Client: The target is TraE, from Gammaproteobacteria: MVQVFSKETIVTIQPFTLTEEAWVTKNNASQSYKEAWGFAFAQLLGNVTPGTVDFVKERITPLLSPSIYQDVIDAIEIQAQQIKNDRVTMRFEPRFVEYEPKSDKVFVYGYSYVKGASSNEERSERSYEFAIKISNYAPVLDYIDTYVGKPRTKTVLEQLQRKEENRRKHEEQR

My starting design is a 65-residue minibinder: SELEEIMAVIYPIVRAKVNARFPDKSEAEREKIIKQQMSILKFLVTQFLEYRDFLYRNNGGKPRQ

This is the structural model for those sequences.
Amino acid sequence: MVQVFSKETIVTIQPFTLTEEAWVTKNNASQSYKEAWGFAFAQLLGNVTPGTVDFVKERITPLLSPSIYQDVIDAIEIQAQQIKNDRVTMRFEPRFVEYEPKSDKVFVYGYSYVKGASSNEERSERSYEFAIKISNYAPVLDYIDTYVGKPRTKTVLEQLQRKEENRRKHEEQR
Amino acid sequence: SELEEIMAVIYPIVRAKVNARFPDKSEAEREKIIKQQMSILKFLVTQFLEYRDFLYRNNGGKPRQ
């Protein structure tokens, strides 16, 4: 049996070489540990083909809560079937990983390339956001989001809000 | 938006299932689970809508709005 059904010992989604000391406890982990998992999650979710989508599904499923496991699995199966039927491939080239202490989120930014059977490949900037909590020494996805463009960190959002407030005040001539 | 409409339909379903699955957890604990699951489902729906729109835009079909 291929290690696909083994727990976390399937190394294909293990974090890459860490640049700083990484640690994990029963309920907490270092920034570098969370960054490594965020990077691994982005690589797993961002690189999908008709031939690999079932494997990707199998790897992400254990990270989900058991409480709505079947409902989420149903949604994943619909997406997987669409990818197979329409022969969609997606590739993600990561550029950087950033941890924001204020929000306790990991952001992974890079370029996404999507291609269908008719062969026009589209390239876009893409960010993934993850809130990674530790439960019994294991990572759990507490939050996930993705969007086109650069990371929308709390710092960036606050800067944009301040800039918009200043522009509005100048228009009001106060 | 279509995403917001879909998520609004999904939310009461997820809430009912989490409440039924974990009747002994506090309301605050169940709300955390609901929030986590909703973010995962939102991610999946987002990917689905983006793939659908891509296919209609770039594979000779007409985009759905």

How does it sit?

Consultant: The structures and effects I describe are a model's predictions, plausible but unconfirmed by measurement. The binder lies mainly along its second helix, where I40, L41 and L44 meet the target's hydrophobic L64, V72 and I76, and F43 settles among target L45, Y128, I144 and T146. Further along, binder F48, Y51 and F54 add packing, while E50 and R57 form salt bridges with target R126 and E122. From the first helix, V14 and K17 reach target I68 and D71.

Client: What does L41W do?

Consultant: It makes binding less likely, by the model. Binder L41 rests against target V72, and with tryptophan there is no reliable pose. The double ring is probably too bulky for a spot that suits leucine.

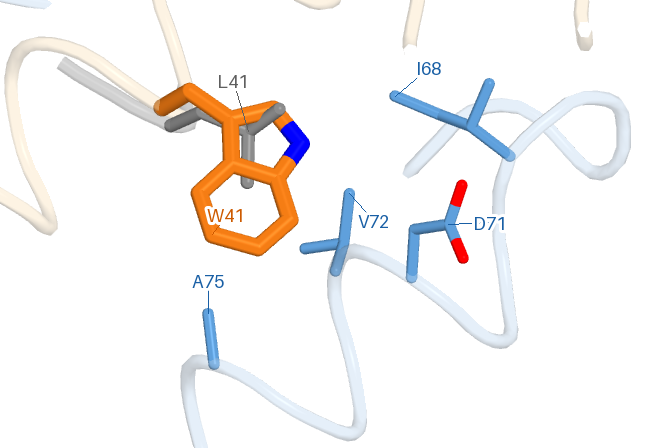
L41W overlaid on the earlier pose near target I68, D71, V72 and A75, with the old side chain gray, the new one orange and target residues blue. Throughout, dashed lines are the polar contacts of just the one model drawn; the description keeps to bonds found in a majority of the models.

Client: And R21Q+K42N?

Consultant: This mutant is less likely to bind. Binder R21, in the first helix, only grazes target P66 and S67, and K42, in the second, grazes target D145. The model cannot place the mutant with confidence. Losing positive charge may matter, but such faint contacts explain little.

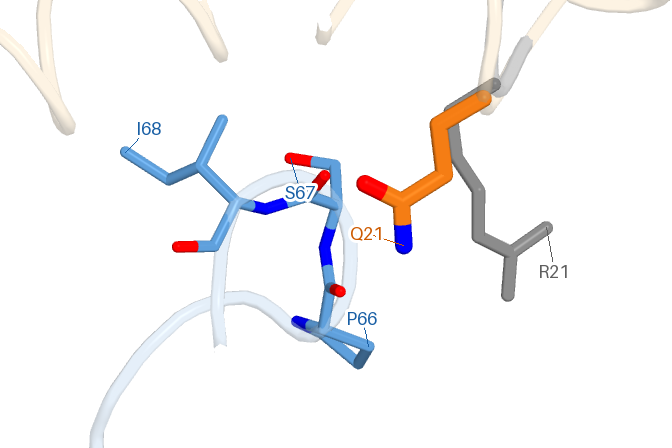
R21Q overlaid on the earlier pose, beside target P66, S67 and I68.

Client: What about V18S+N59L?

Consultant: The predicted chance of binding is about the same, so the start remains the working design. Binder V18 brushes target I68, whereas serine makes a backbone hydrogen bond with target Y69, which binder K17 and Q37 now also touch. In the binder's tail loop, position 59 trades a faint contact with target S118 for faint ones with D86 and G116. The added contacts bring no net benefit.

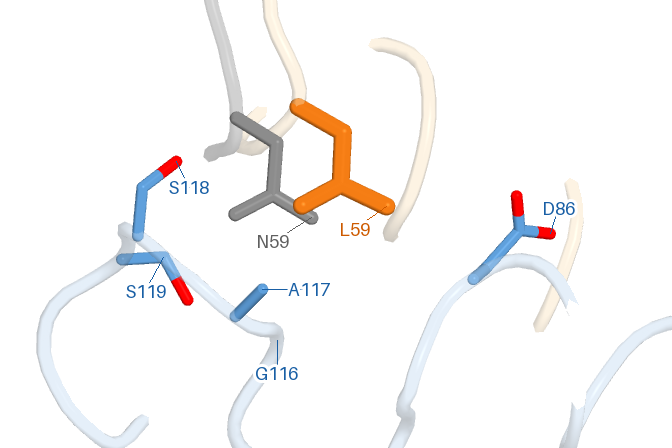
N59L with target D86 and G116 through S119.

Client: How does F43M+N58H fare?

Consultant: Binding becomes less likely, by the model. Both second-helix positions engage the target: F43 fills its hydrophobic cluster, and N58 hydrogen-bonds to target E122. No dependable pose emerges for the mutant. Flexible methionine may fill the cluster less well than a flat ring, though histidine could equally be responsible.

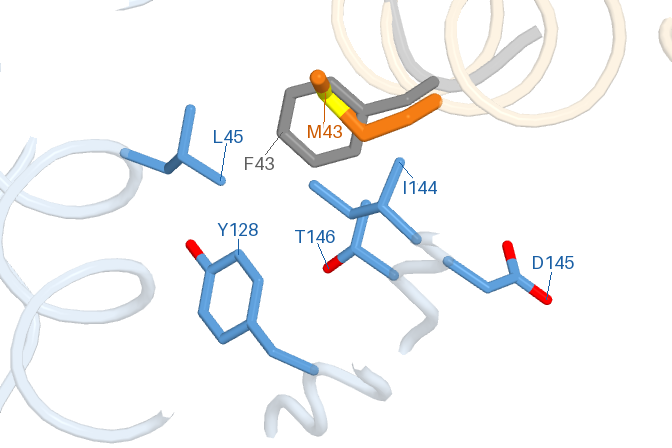
F43M among target L45, Y128, I144 and T146.

Client: And F54H+N59T?

Consultant: The model rates it less likely to bind. Binder F54 lies across target V114, K115, G116 and E122, while N59 hardly reaches target S118. The mutant's placement is uncertain. I suspect the smaller, more polar ring covers that surface poorly, but the substitutions are not separated.

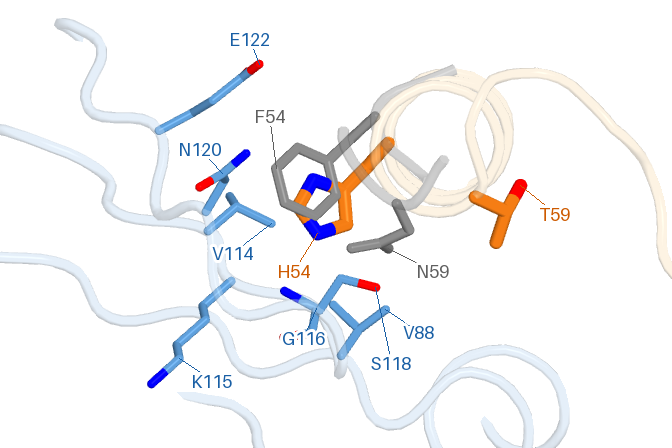
F54H+N59T overlaid on the earlier pose, near target V114, K115, G116, S118 and E122.

Client: What happens with Y51L?

Consultant: It is more likely to bind, by the model, and becomes the working design. On the second helix, tyrosine leans on target Q79 and I83; leucine meets Q82 and V88 instead. A compact aliphatic side chain seems to fit this partly hydrophobic patch better. Elsewhere, binder Q37 gains contact with target Y69, and binder R64 hydrogen-bonds to the backbone of target N85.

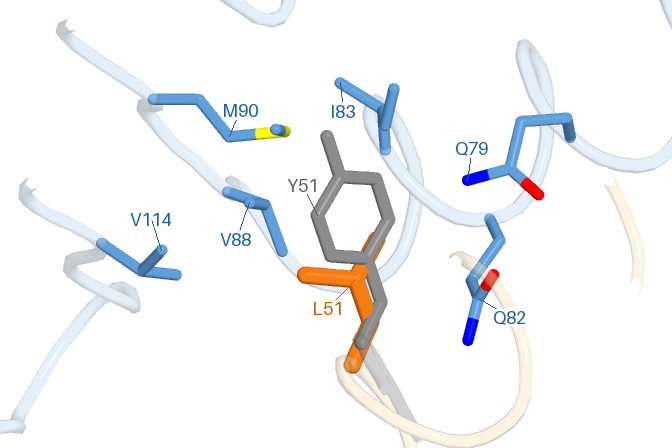
Y51L with target Q79, Q82, I83 and V88.

Client: What about F54L+L55Y?

Consultant: Predicted binding is far less likely. The mutant gives up the F54 ring over target V114 through G116 and puts a larger side chain at binder L55, which rests on target D86. No convincing pose results. Lost coverage, crowding or both could explain it.

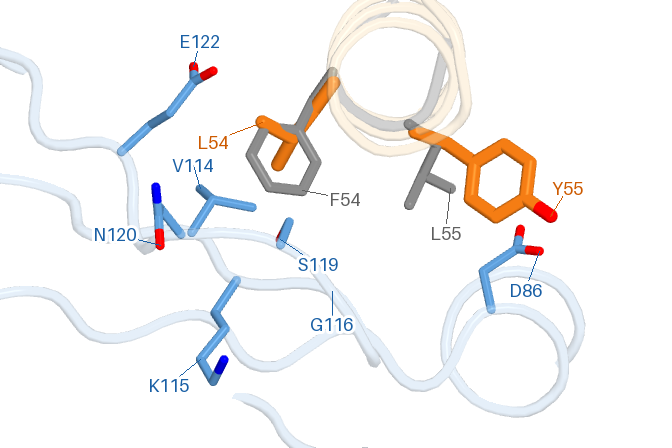
F54L+L55Y overlaid on the earlier pose, near target D86, V114, K115, G116 and E122.

Client: And L51I?

Consultant: The model finds this more likely to bind, so isoleucine enters the working design. It touches target Q82 and V88 just as leucine does, while binder L55 now also reaches V88. The two are isomers, so the gain presumably comes from shape: branching nearer the backbone may let this stretch nestle more closely.

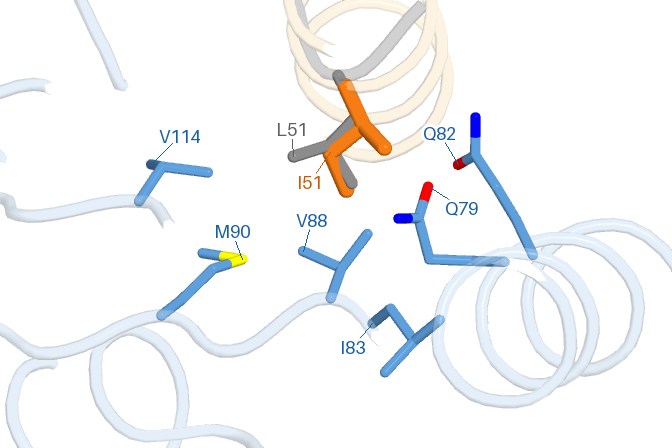
L51I with target Q82, I83, V88 and M90.

Client: What does I13K+F48H give?

Consultant: A mutant far more likely to bind, by the model, and both substitutions carry forward. Position 13, on the first helix, has no lasting target contact either way. F48 has packing and a backbone hydrogen bond with target Q82, whereas histidine lies against target Q79. Binder V14 gains contact with target I68, and K17 meets target S67 and hydrogen-bonds to its backbone. Meanwhile, binder F22 leaves S67 and I51 leaves Q82. Histidine may suit the polar glutamines, and lysine an exposed position, but neither can be credited alone.

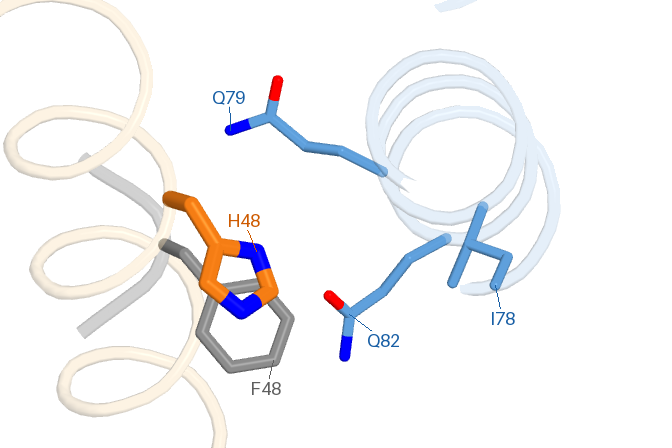
F48H beside target I78, Q79 and Q82.

Client: How about T46N?

Consultant: It comes out far less likely to bind. Either residue at this second-helix position only skims target T146, so the local contacts don't explain it. Binder V14 loses target I68, and K17 loses S67. New contacts from binder K17, L44 and Q47 to target D71, A75 and Q79 evidently don't compensate. The binder may be settling differently.

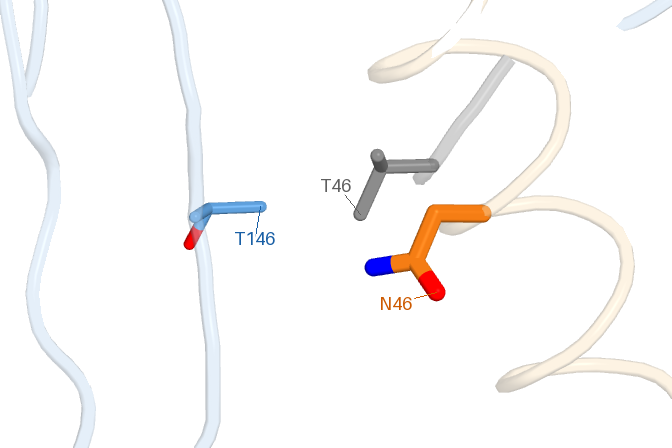
T46N next to target T146.

Client: And F43D+E50P?

Consultant: By the model, binding is far less likely. F43 sits among target L45, I60, Y128, I144 and T146, and E50 pairs with target R126; the mutant has no trustworthy pose. Aspartate would bring charge into a hydrophobic pocket, while proline removes the salt bridge and tends to break helices. Either might suffice.

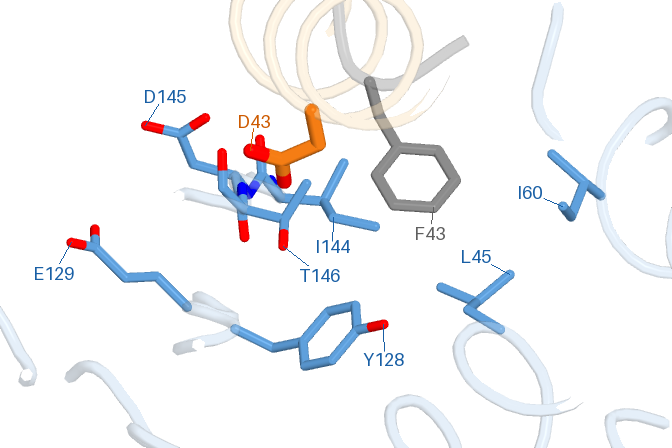
F43D overlaid on the earlier pose, among target L45, I60, Y128, I144 and T146.

Client: What does Q37K do?

Consultant: It leaves the design far less likely to bind. Glutamine, early in the second helix, hydrogen-bonds to the backbone of target L63 and S65 and touches L64 and I68. Lysine turns to target D71 for a salt bridge and lies against V72. Binder I40 gains target I144, but L41 loses target L64. The new charge pair apparently cannot replace an amide, which both donates and accepts hydrogen bonds.

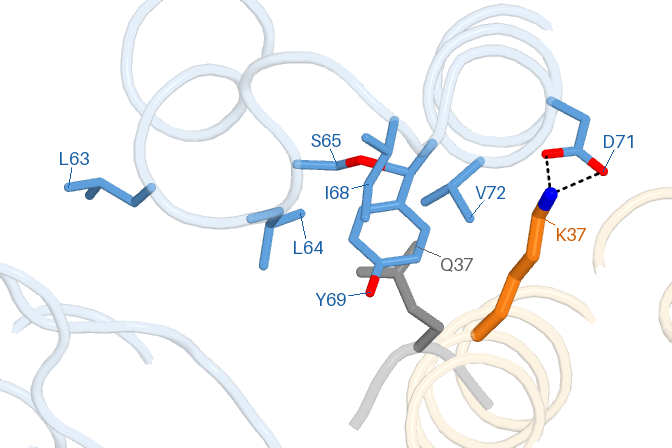
Q37K with target L63, L64, S65, I68, D71 and V72.

Client: What about R64H?

Consultant: The modelled likelihood of binding hardly moves. In the tail loop, arginine both rests on target D86 and forms a salt bridge with it. Histidine keeps only the packing, which suggests the bridge contributes little.

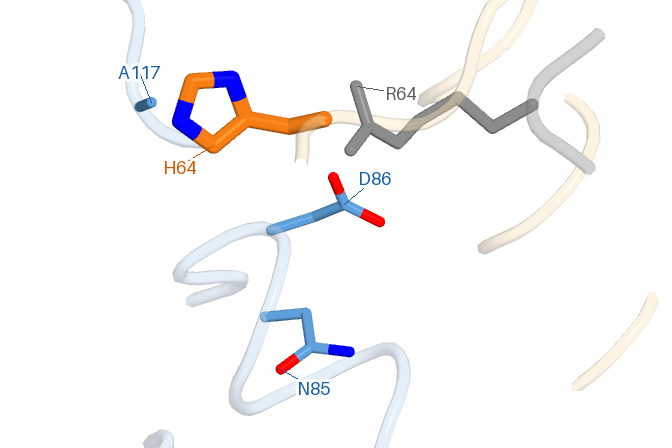
R64H near target N85, D86 and A117, with the old binder overlaid on the new pose.

Client: And R64K?

Consultant: It is about as likely to bind as the working design, which keeps arginine. Lysine retains the salt bridge to target D86 and loses the packing. This position near the chain's end seems tolerant.

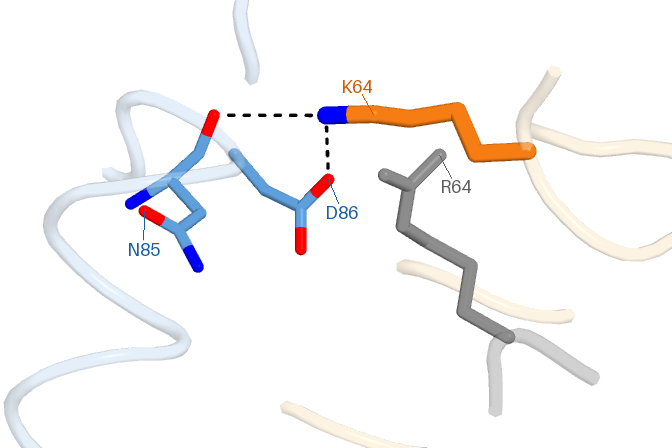
R64K near target N85 and D86, with the old binder overlaid on the new pose.

Client: How does Q47S fare?

Consultant: The model makes it far less likely to bind. Binder Q47, midway along the second helix, lightly touches target L45, K57, Q79 and M90; serine brushes only Q79. Those weak contacts don't readily account for so large a drop, though the short side chain may leave a gap in the interface.

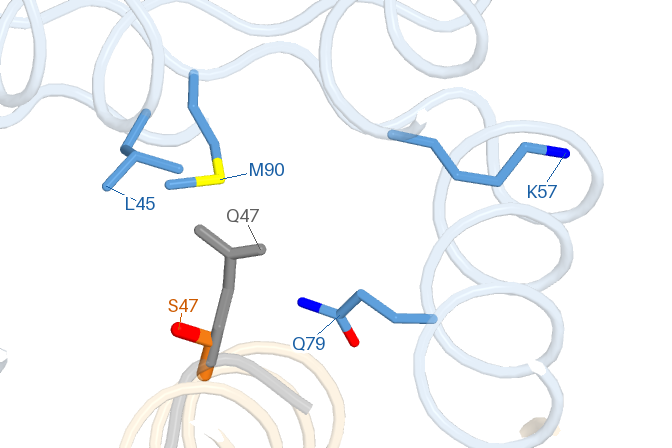
Q47S with target L45, K57, Q79 and M90.

Client: And L41W+R64N?

Consultant: This one is predicted less likely to bind. Leucine nestles against target L64, I68 and V72, whereas tryptophan shifts to D71, V72 and A75, and asparagine lets go of target D86. Binder L44 gains a backbone hydrogen bond with target Q79, but V14 and K17 lose their respective holds on target I68 and S67. Since L41W alone also hurts the starting design, tryptophan is the likelier cause.

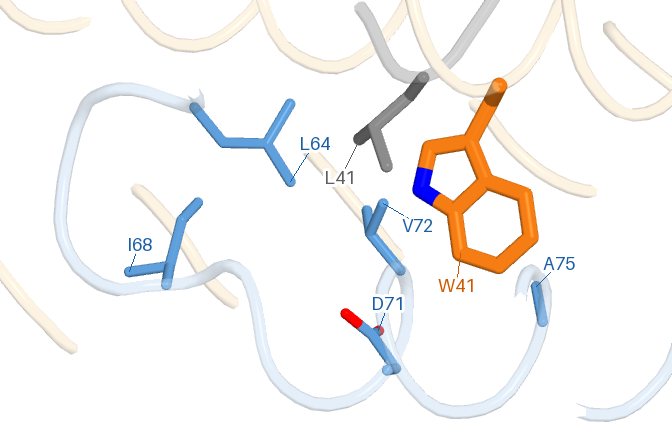
L41W among target L64, I68, D71, V72 and A75.

Client: Which design is best overall?

Consultant: The one carrying I13K+F48H+Y51I, which by the model is far more likely to bind than the start and has a confidently predicted interface: SELEEIMAVIYPKVRAKVNARFPDKSEAEREKIIKQQMSILKFLVTQHLEIRDFLYRNNGGKPRQ

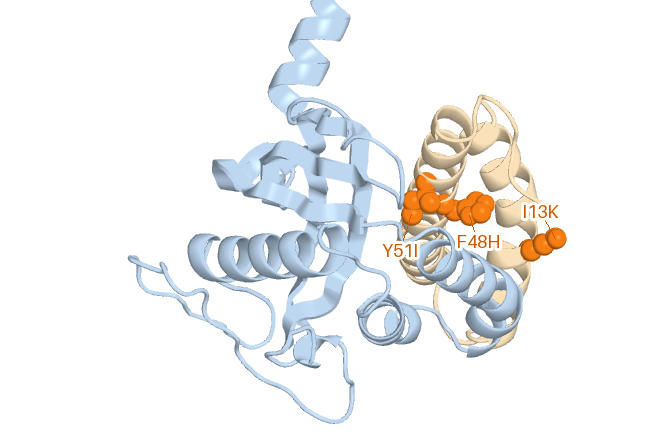
The whole final complex, with the target pale blue, the binder pale orange and the side chains of I13K+F48H+Y51I as orange spheres.

Client: So what does TraE want from a binder?

Consultant: The predictions favor a helix with a well-fitted hydrophobic face. Binder I40, L41 and L44 line the target's surface from I60 to I76, F43 occupies the pocket by target L45 and Y128, and F54 covers target V114 through G116. At binder position 51, isoleucine beats leucine, which beats tyrosine; in the final complex it lies against target I83 and M90. Binder K13 and H48 are favored as a pair.

Around that core, they favor glutamine at binder position 37 for hydrogen bonds to the target backbone, and keeping T46 and Q47 despite their light contacts. Binder K17, K42, E50 and R57 complement target D71, D145, R126 and E122, and V14 rests on target I68. Binder position 64 accepts histidine or lysine.

They argue against tryptophan at binder position 41, lysine at 37, asparagine at 46 and serine at 47. On the evidence of paired substitutions only, they also discourage replacing the phenylalanines at 43 and 54 or putting proline in the binding helix.